# A nanobody on the loops of MsrB

The surface this nanobody covers on peptide methionine sulfoxide reductase MsrB is mostly loops, with exposed aromatic rings, a short run of serine and glycine, and scattered charges. All structures and outcomes here are computed from models of the complex, and none is measured.

Target: MTNRDQWQQLDEEQYRVARCGGTERPFTGKYWDHKGDGTYVCVCCRAPLFDSRHKYDSGSGWPSFWQPAEGADIAELTDTSHGMARTEVRCGNCQAHLGHVFPDGPPPTGLRYCINSASLDFSPRGG

Starting nanobody: EVQLVESGGRLVRTGGSLRLSCAASGYTSSRYTMGWFRQAPGKEREVVAAIVDGDGDLFYADSVKGRFTISRDNAKNTVYLQMNSLKPEDTAVYYCARKDGSMDKSSSSDFKLYWGQGTQVTVSS

Backbone model:
């Protein structure tokens, strides 16, 4: 099964966000308030991206992480849309749009990865 | 305990304007998101507009862009929704919501979203 066959299984919101660069509405995704223990993987290619141990409650309405999972391949790009410079993050394996990273997060990294739930799937630890 | 009190809902004519207010008390965090949801009869509650304090982002649902403006007065801890060019489809109960955030990386947060009791907006044709 190819990567293209896998992305064709995305629902409308997942496709709009992960492939078209849209942003999910705050407080509507399945992971902003999710407390499960495990790994958040790319919805498109299933590469590991974030670990629940790095998830925290930013208050933003989107899932937030203070760093990527160990060994995760995250691409960062400058995004100047809407007149502001932000850093877009994408899955390094398949280039799915994930969200943005900001320098206003907690120690030790000071980073906040603000990620669309629609770009993620969840793989429970031990399961 | 966080308490949210909405005010300003009333009957207005199509094309009219209305300003909603939401005053917050009992919160302990200076980092938060506050905004407005609405629920029309027979429909699910939907987000209308929000202020995300951490990066200063404003969110608007597509159906209200260009017509509604969200703003805040931090001295009064109050968030406003200015609604212009109102349409009958804007008729709904409008709820204020607040999510407090943390600068702590702890995973033990409860992720609690606080809600007001709602204020009715009715737009007559």
């Amino acid at each position: 099964m190819t990567n293209r066959d896998q992305w064709q299984q995305l629902d409308e919101e997942q496709y709009r966000v992960a492939r078209c660069g849209g942003t999910e509405r705050p407080f509507t995704g399945k992971y902003w308030d999710h407390k499960g223990d495990g790994t958040y993987v790319c919805v498109c290619c299933r590469a590991p991206l974030f670990d629940s141990r790095h998830k925290y409650d930013s208050g933003s309405g989107w899932p937030s992480f203070w760093q990527p999972a160990e060994g995760a391949d995250i691409a960062e790009l400058t995004d100047t849309s809407h007149g502001m410079a932000r850093t877009e993050v994408r899955c390094g394996n398949c280039q799915a749009h994930l969200g943005h990273v900001f320098p206003d997060g907690p120690p030790p990294t000071g980073l906040r990865y603000c990620i669309n739930s629609a770009s993620l799937d969840f793989s429970p630890r031990g399961g | 305990e966080v308490q949210l009190v909405e005010s300003g809902g009333r009957l207005v004519r199509t094309g009219g304007s209305l300003r909603l207010s939401c005053a917050a008390s009992g919160y302990t965090s200076s980092r938060y998101t506050m905004g407005w949801f609405r629920q029309a009869p027979g429909k699910e509650r939907e987000v209308v507009a929000a202020i995300v304090d951490g990066d200063g982002d404003l969110f608007y649902a597509d159906s209200v862009k260009g017509r509604f403006t969200i703003s805040r007065d931090n001295a009064k801890n109050t968030v406003y929704l200015q609604m212009n060019s109102l349409k009958p489809e804007d008729t709904a109960v409008y709820y204020c919501a607040r999510k407090d955030g943390s600068m702590d990386k702890s995973s033990s947060s409860d992720f609690k979203l606080y809600w007001g009791q709602g204020t009715q907006v009715t737009v007559s044709s």

Numbering runs sequentially along each chain, without an antibody scheme. The nanobody's third binding loop, CDR3, reaches from the target's F27 and W32 past D57 to P106. CDR2 covers the target's P26, S60 and W62, while R31 in CDR1 forms a salt bridge with the target's D104.

## CDR3 and the aromatic patch

Trial 1 makes L113→V, shortening a CDR3 leucine that rests on the target's F27 and W32. The prediction is a worse binder. The model finds no reliable placement for it, perhaps because valine cannot reach the rings. Leucine stays.

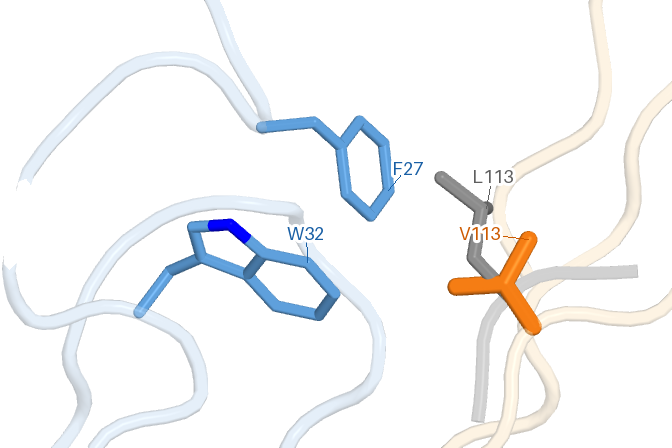
L113→V beside target F27 and W32, with the old side chain gray, the new one orange and target residues blue. In every panel, a dashed line is a polar contact in that particular model; the discussion ignores those that don't recur across predictions.

Trial 2 combines D100→V, S102→E and F111→Y in CDR3. D100 grazes the target's D57 and G59, S102 shares a backbone hydrogen bond with D57, and F111 lies against W32, D33, K35, Y56 and D57. The variant is predicted to bind more loosely than the best design so far and is dropped. Its placement is uncertain, though the new glutamate might repel the target's D57.

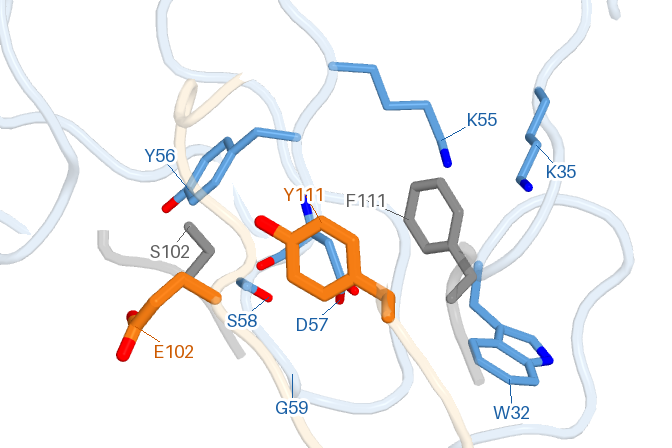
F111→Y and S102→E, laid onto the earlier pose, near target W32, K35 and D57.

## Around the target's serine and glycine loop

Trial 3 makes D53→A in CDR2, where the aspartate has no lasting contact with the target. The predicted hold becomes far tighter. A53 settles against the target's G59, and the nanobody's R31 gains a hydrogen bond to the backbone of target S58. A methyl group probably fits this close approach without the cost of stripping water from a charge. A53 is carried forward.

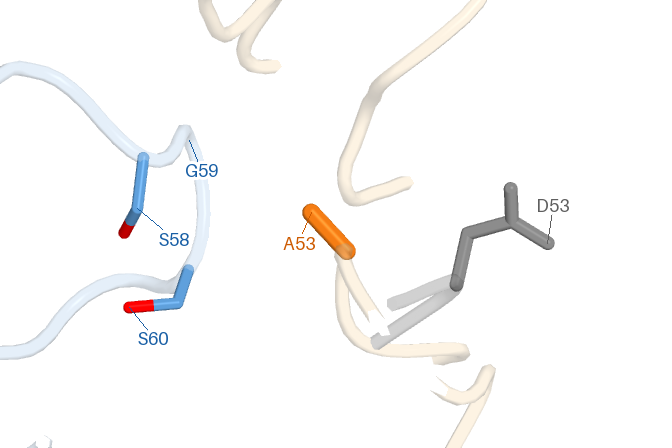
D53→A beside target S58, G59 and S60.

Trial 4 pairs D110→G with L113→V in CDR3. D110 only brushes the target's K35, while L113 leans on F27. Modelling suggests far poorer binding, with no dependable pose, and neither is kept. Valine has already done harm alone, and glycine may add unwanted flexibility.

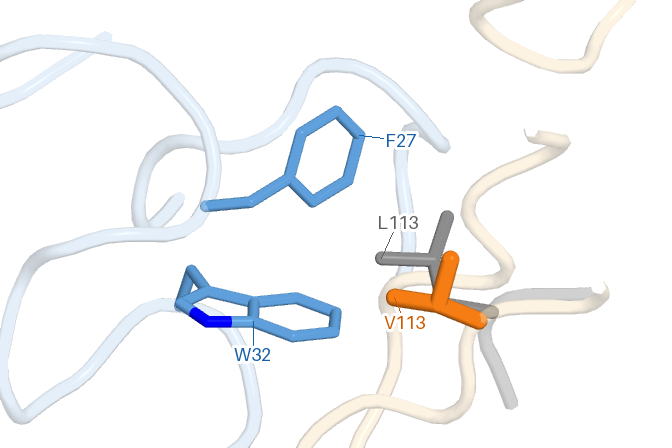
L113→V, laid onto the earlier pose, with target F27 and W32.

## Between the target's D57 and D104

Trial 5 makes M103→Y and F111→Y in CDR3. M103 skims the target from D104 to P107, and F111 contacts W32, D33, K35 and D57. The prediction is a better binder, and both are kept.

Y103 rests on the target's G105 and P106 and hydrogen bonds to the backbone of D104 and G105. Y111 keeps the ring's contacts and adds a hydrogen bond to target K55. Elsewhere, the nanobody's D55 meets target F102, and R31 loses its bond to S58. Tyrosine's mix of ring and hydroxyl plausibly suits both partly polar sites, but the credit cannot be divided.

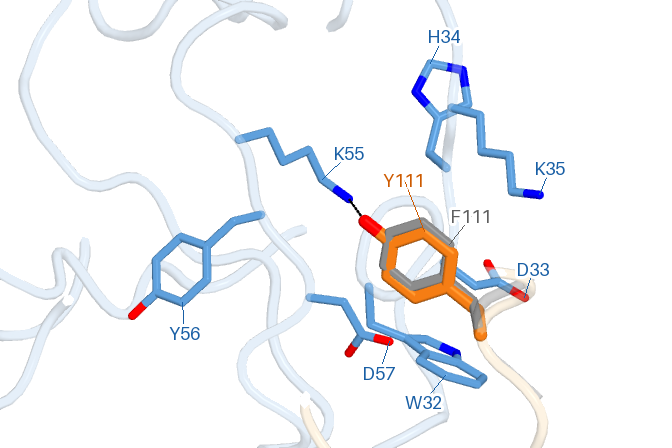
F111→Y among target W32, D33, K35, K55 and D57.

Trial 6 tests D55→F in CDR2 with K99→R and Y103→L in CDR3. D55 touches the target's F102 and bonds through its backbone to D104, while Y103 holds the D104 to P106 stretch. K99 lies across the target's F27, W32 and G59 and forms a salt bridge with D57. This variant is expected to bind far more loosely and is set aside.

F55 actually adds packing on the target's P103 and D104. However, R99 loses W32 despite keeping the salt bridge, and L103 retains only G105. Those losses may outweigh the gain.

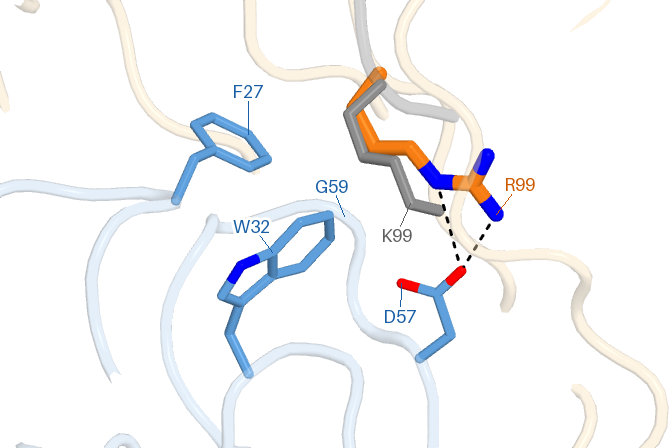
K99→R with target F27, W32, D57 and G59.

Trial 7 brings G54→K, D55→N and Y103→R. G54 in CDR2 lightly touches the target's D104 and R112, D55 meets F102 and D104, and Y103 bonds to the backbone of D104 and G105. The computed hold is far looser, so none is retained. No trustworthy pose emerges, though lysine may be too bulky or too positive beside target R112.

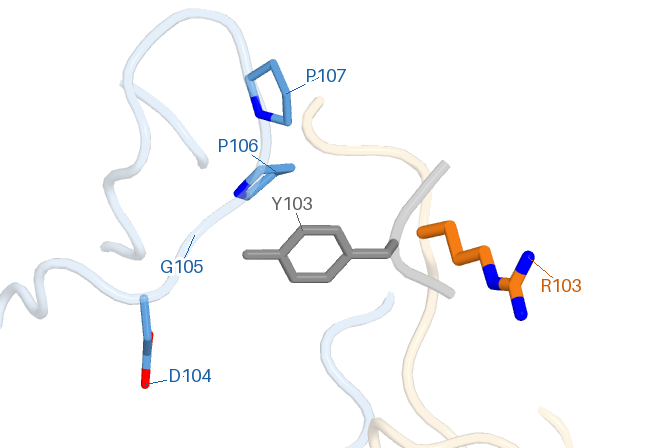
Y103→R, laid onto the earlier pose, along target D104 to P107.

Trial 8 combines Y32→K in CDR1 with K105→R and L113→I in CDR3. Y32 grazes the target's G59, K105 lies on W66 and P106, and L113 meets F27. The calculation suggests far poorer binding, and the set is dropped. The nanobody shifts, none of the new residues holds a steady contact, and its D55 leaves target F102. Lost packing is a likely cause, but the substitution responsible is unknown.

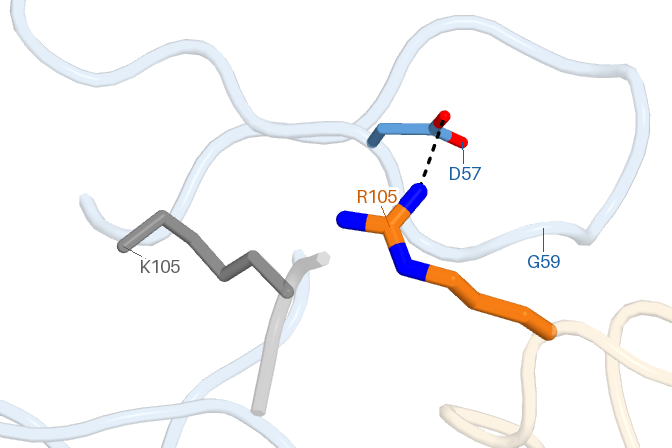
K105→R, with the old binder laid onto the new pose, near target D57 and G59.

## Side chains facing the target's G59

Trial 9 makes K99→Y and G101→R in CDR3. K99 links the target's aromatic patch to D57, and G101 skirts D57, S58 and G59. The prediction is a far worse binder, with no reliable placement, and both are discarded. Tyrosine cannot supply the salt bridge, and arginine may crowd the target's loop.

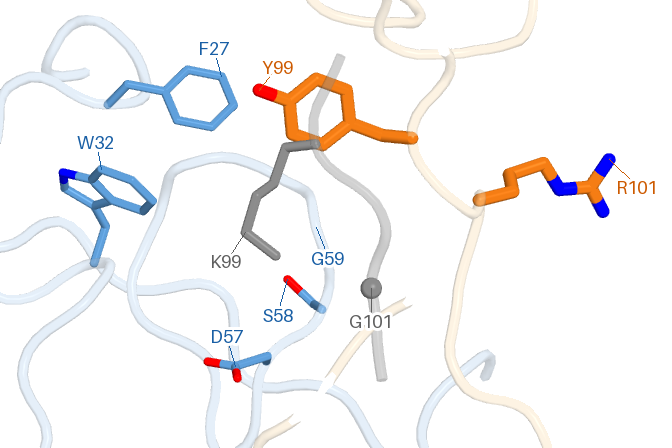
K99→Y and G101→R with target F27, W32 and D57 to G59.

Trial 10 tests A53→E alone, replacing the alanine nestled against the target's G59 and S60. It is predicted to bind far more loosely than the best design so far. E53 still touches S60 but brings its negative charge near target D104. Together with the starting aspartate, this suggests that acids suit the site poorly. Alanine stays.

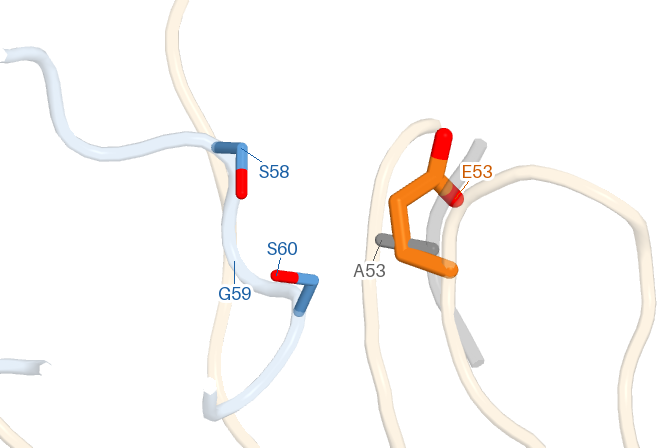
A53→E beside target S58, G59 and S60.

Trial 11 combines A53→K, S102→N and K105→S. A53 touches the target's G59 and S60, S102 pairs with the D57 backbone, and K105 covers W66 and P106. The modelled hold is far looser, and nothing is kept. Without a dependable pose the cause is unclear, although crowding at position 53 is plausible.

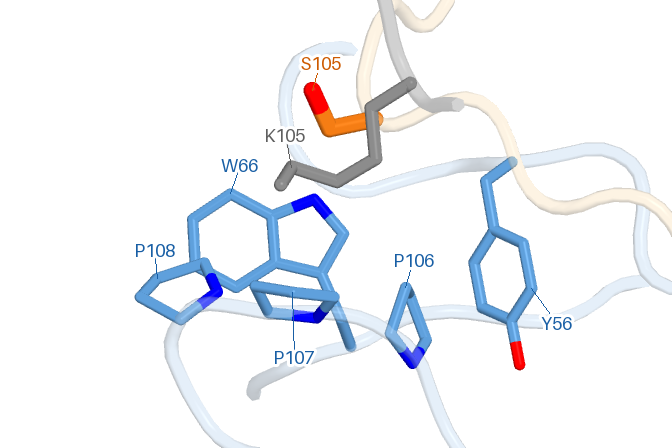
K105→S near target Y56, W66 and P106 to P108.

## The target's W62, W66 and F102

Trial 12 makes V52→I and D55→Y in CDR2, plus K105→A. V52 sits on the target's S60 and W62, D55 meets F102 and D104, and K105 lies on W66 and P106. Modelling suggests better binding, and all three are carried forward.

I52 additionally reaches the target's P26, Y55 spreads over F102, P103 and D104, and A105 adds Y56 to the lysine's partners. The nanobody's R31 regains its bond to target S58, while Y103 slips off G105 and P106. Broader nonpolar contact probably helps, though no substitution is tested separately.

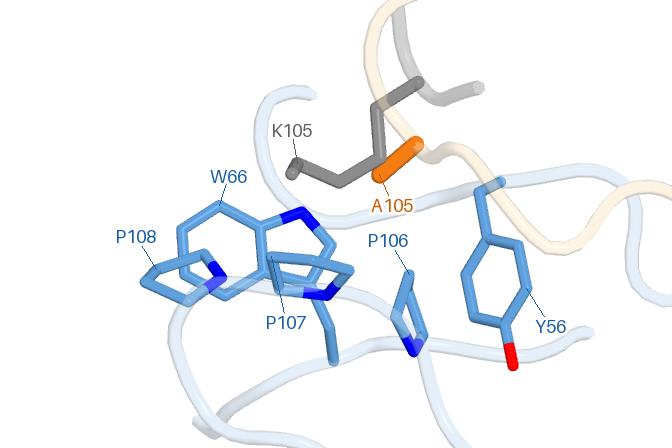
K105→A near target Y56, W66 and P106 to P108.

## Along the target's W32 and K35

Trial 13 makes K99→H, replacing the lysine that crosses the target's F27, W32 and G59 to reach D57. The prediction is a far worse binder that cannot be placed with confidence. Histidine is shorter and mostly uncharged, so it probably cannot provide both the packing and the salt bridge. Lysine stays.

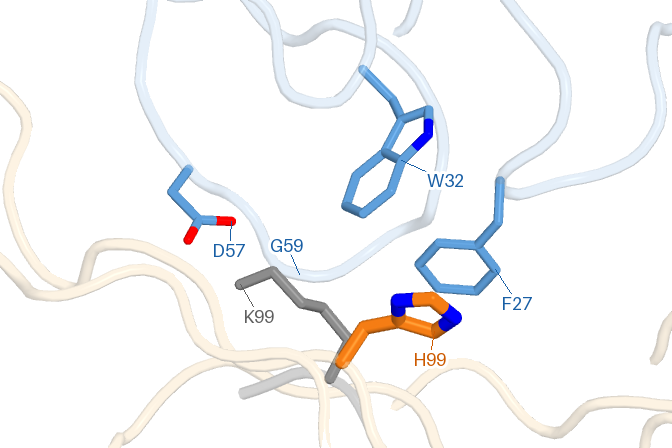
K99→H, laid onto the earlier pose, with target F27, W32, D57 and G59.

Trial 14 tests R31→Y, Y103→F and Y111→V. R31 bonds to the target's S58 and D104, and Y103 now only brushes P106 and P107. Y111 covers the target's W32, D33, K35 and D57 and bonds to K55. The variant is expected to bind far more loosely and is dropped. Its pose is unresolved, but giving up a salt bridge and a well-seated ring could explain the decline.

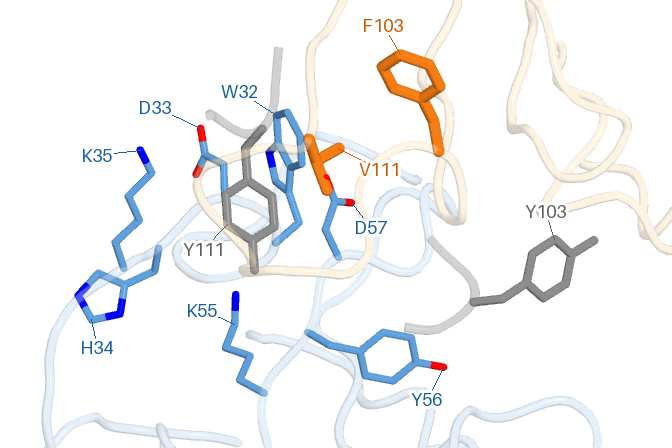
Y111→V and Y103→F, laid onto the earlier pose, with target W32, K35, K55 and D57.

Trial 15 combines S109→D, Y111→A and L113→F in CDR3. S109 hydrogen bonds to the target's K35 and D57, Y111 fills the site beside W32, and L113 rests on F27. The predicted hold is looser, and none is kept.

D109 makes no lasting contact, A111 has only a backbone hydrogen bond to target D57, and R31 loses its bond to S58. F113 touches both target F27 and W32, and the nanobody's D110 gains a salt bridge to K35, but these apparently fail to compensate.

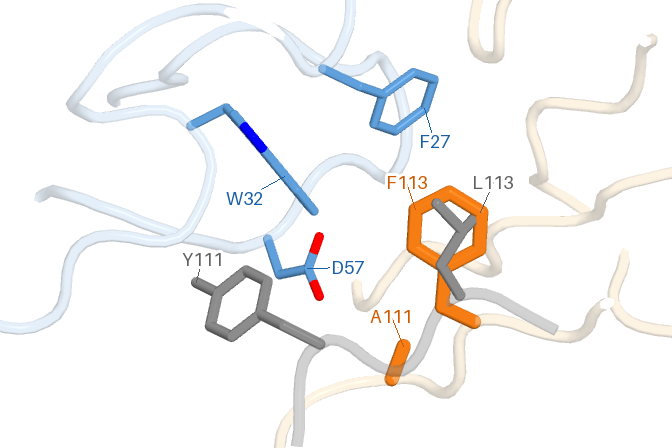
Y111→A and L113→F, with the old binder laid onto the new pose, near target F27, W32 and D57.

## The whole interface

The best design overall comes from trial 12 and carries V52→I, D53→A, D55→Y, M103→Y, K105→A and F111→Y. Its interface is modelled with confidence, and it is predicted to bind far better than the start.

Final nanobody: EVQLVESGGRLVRTGGSLRLSCAASGYTSSRYTMGWFRQAPGKEREVVAAIIAGYGDLFYADSVKGRFTISRDNAKNTVYLQMNSLKPEDTAVYYCARKDGSYDASSSSDYKLYWGQGTQVTVSS

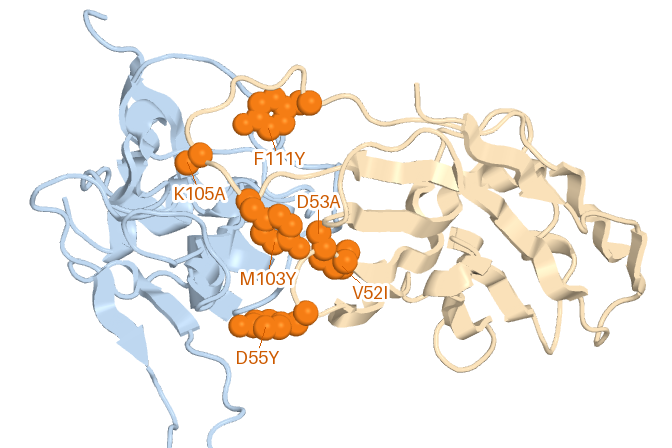
The final complex, with the target pale blue, the nanobody pale orange and side chains that differ from the start as orange spheres.

The clearest preferences come from single substitutions. The predictions favor a small, uncharged alanine at nanobody position 53 against target G59, lysine at 99 to cross F27 and W32 and pair with D57, and leucine at 113 on F27.

On evidence from grouped substitutions, they also favor tyrosine at 111 beside target W32 and K55, tyrosine at 55 over F102, isoleucine at 52 on W62, and alanine at 105 on W66. The nanobody's R31, S102 and S109 supply polar links, while Y103 contributes little contact in the final model. The substitutions to avoid are those that put a charge at 53, replace the lysine at 99, shorten 113 to valine or, less certainly, remove the ring at 111.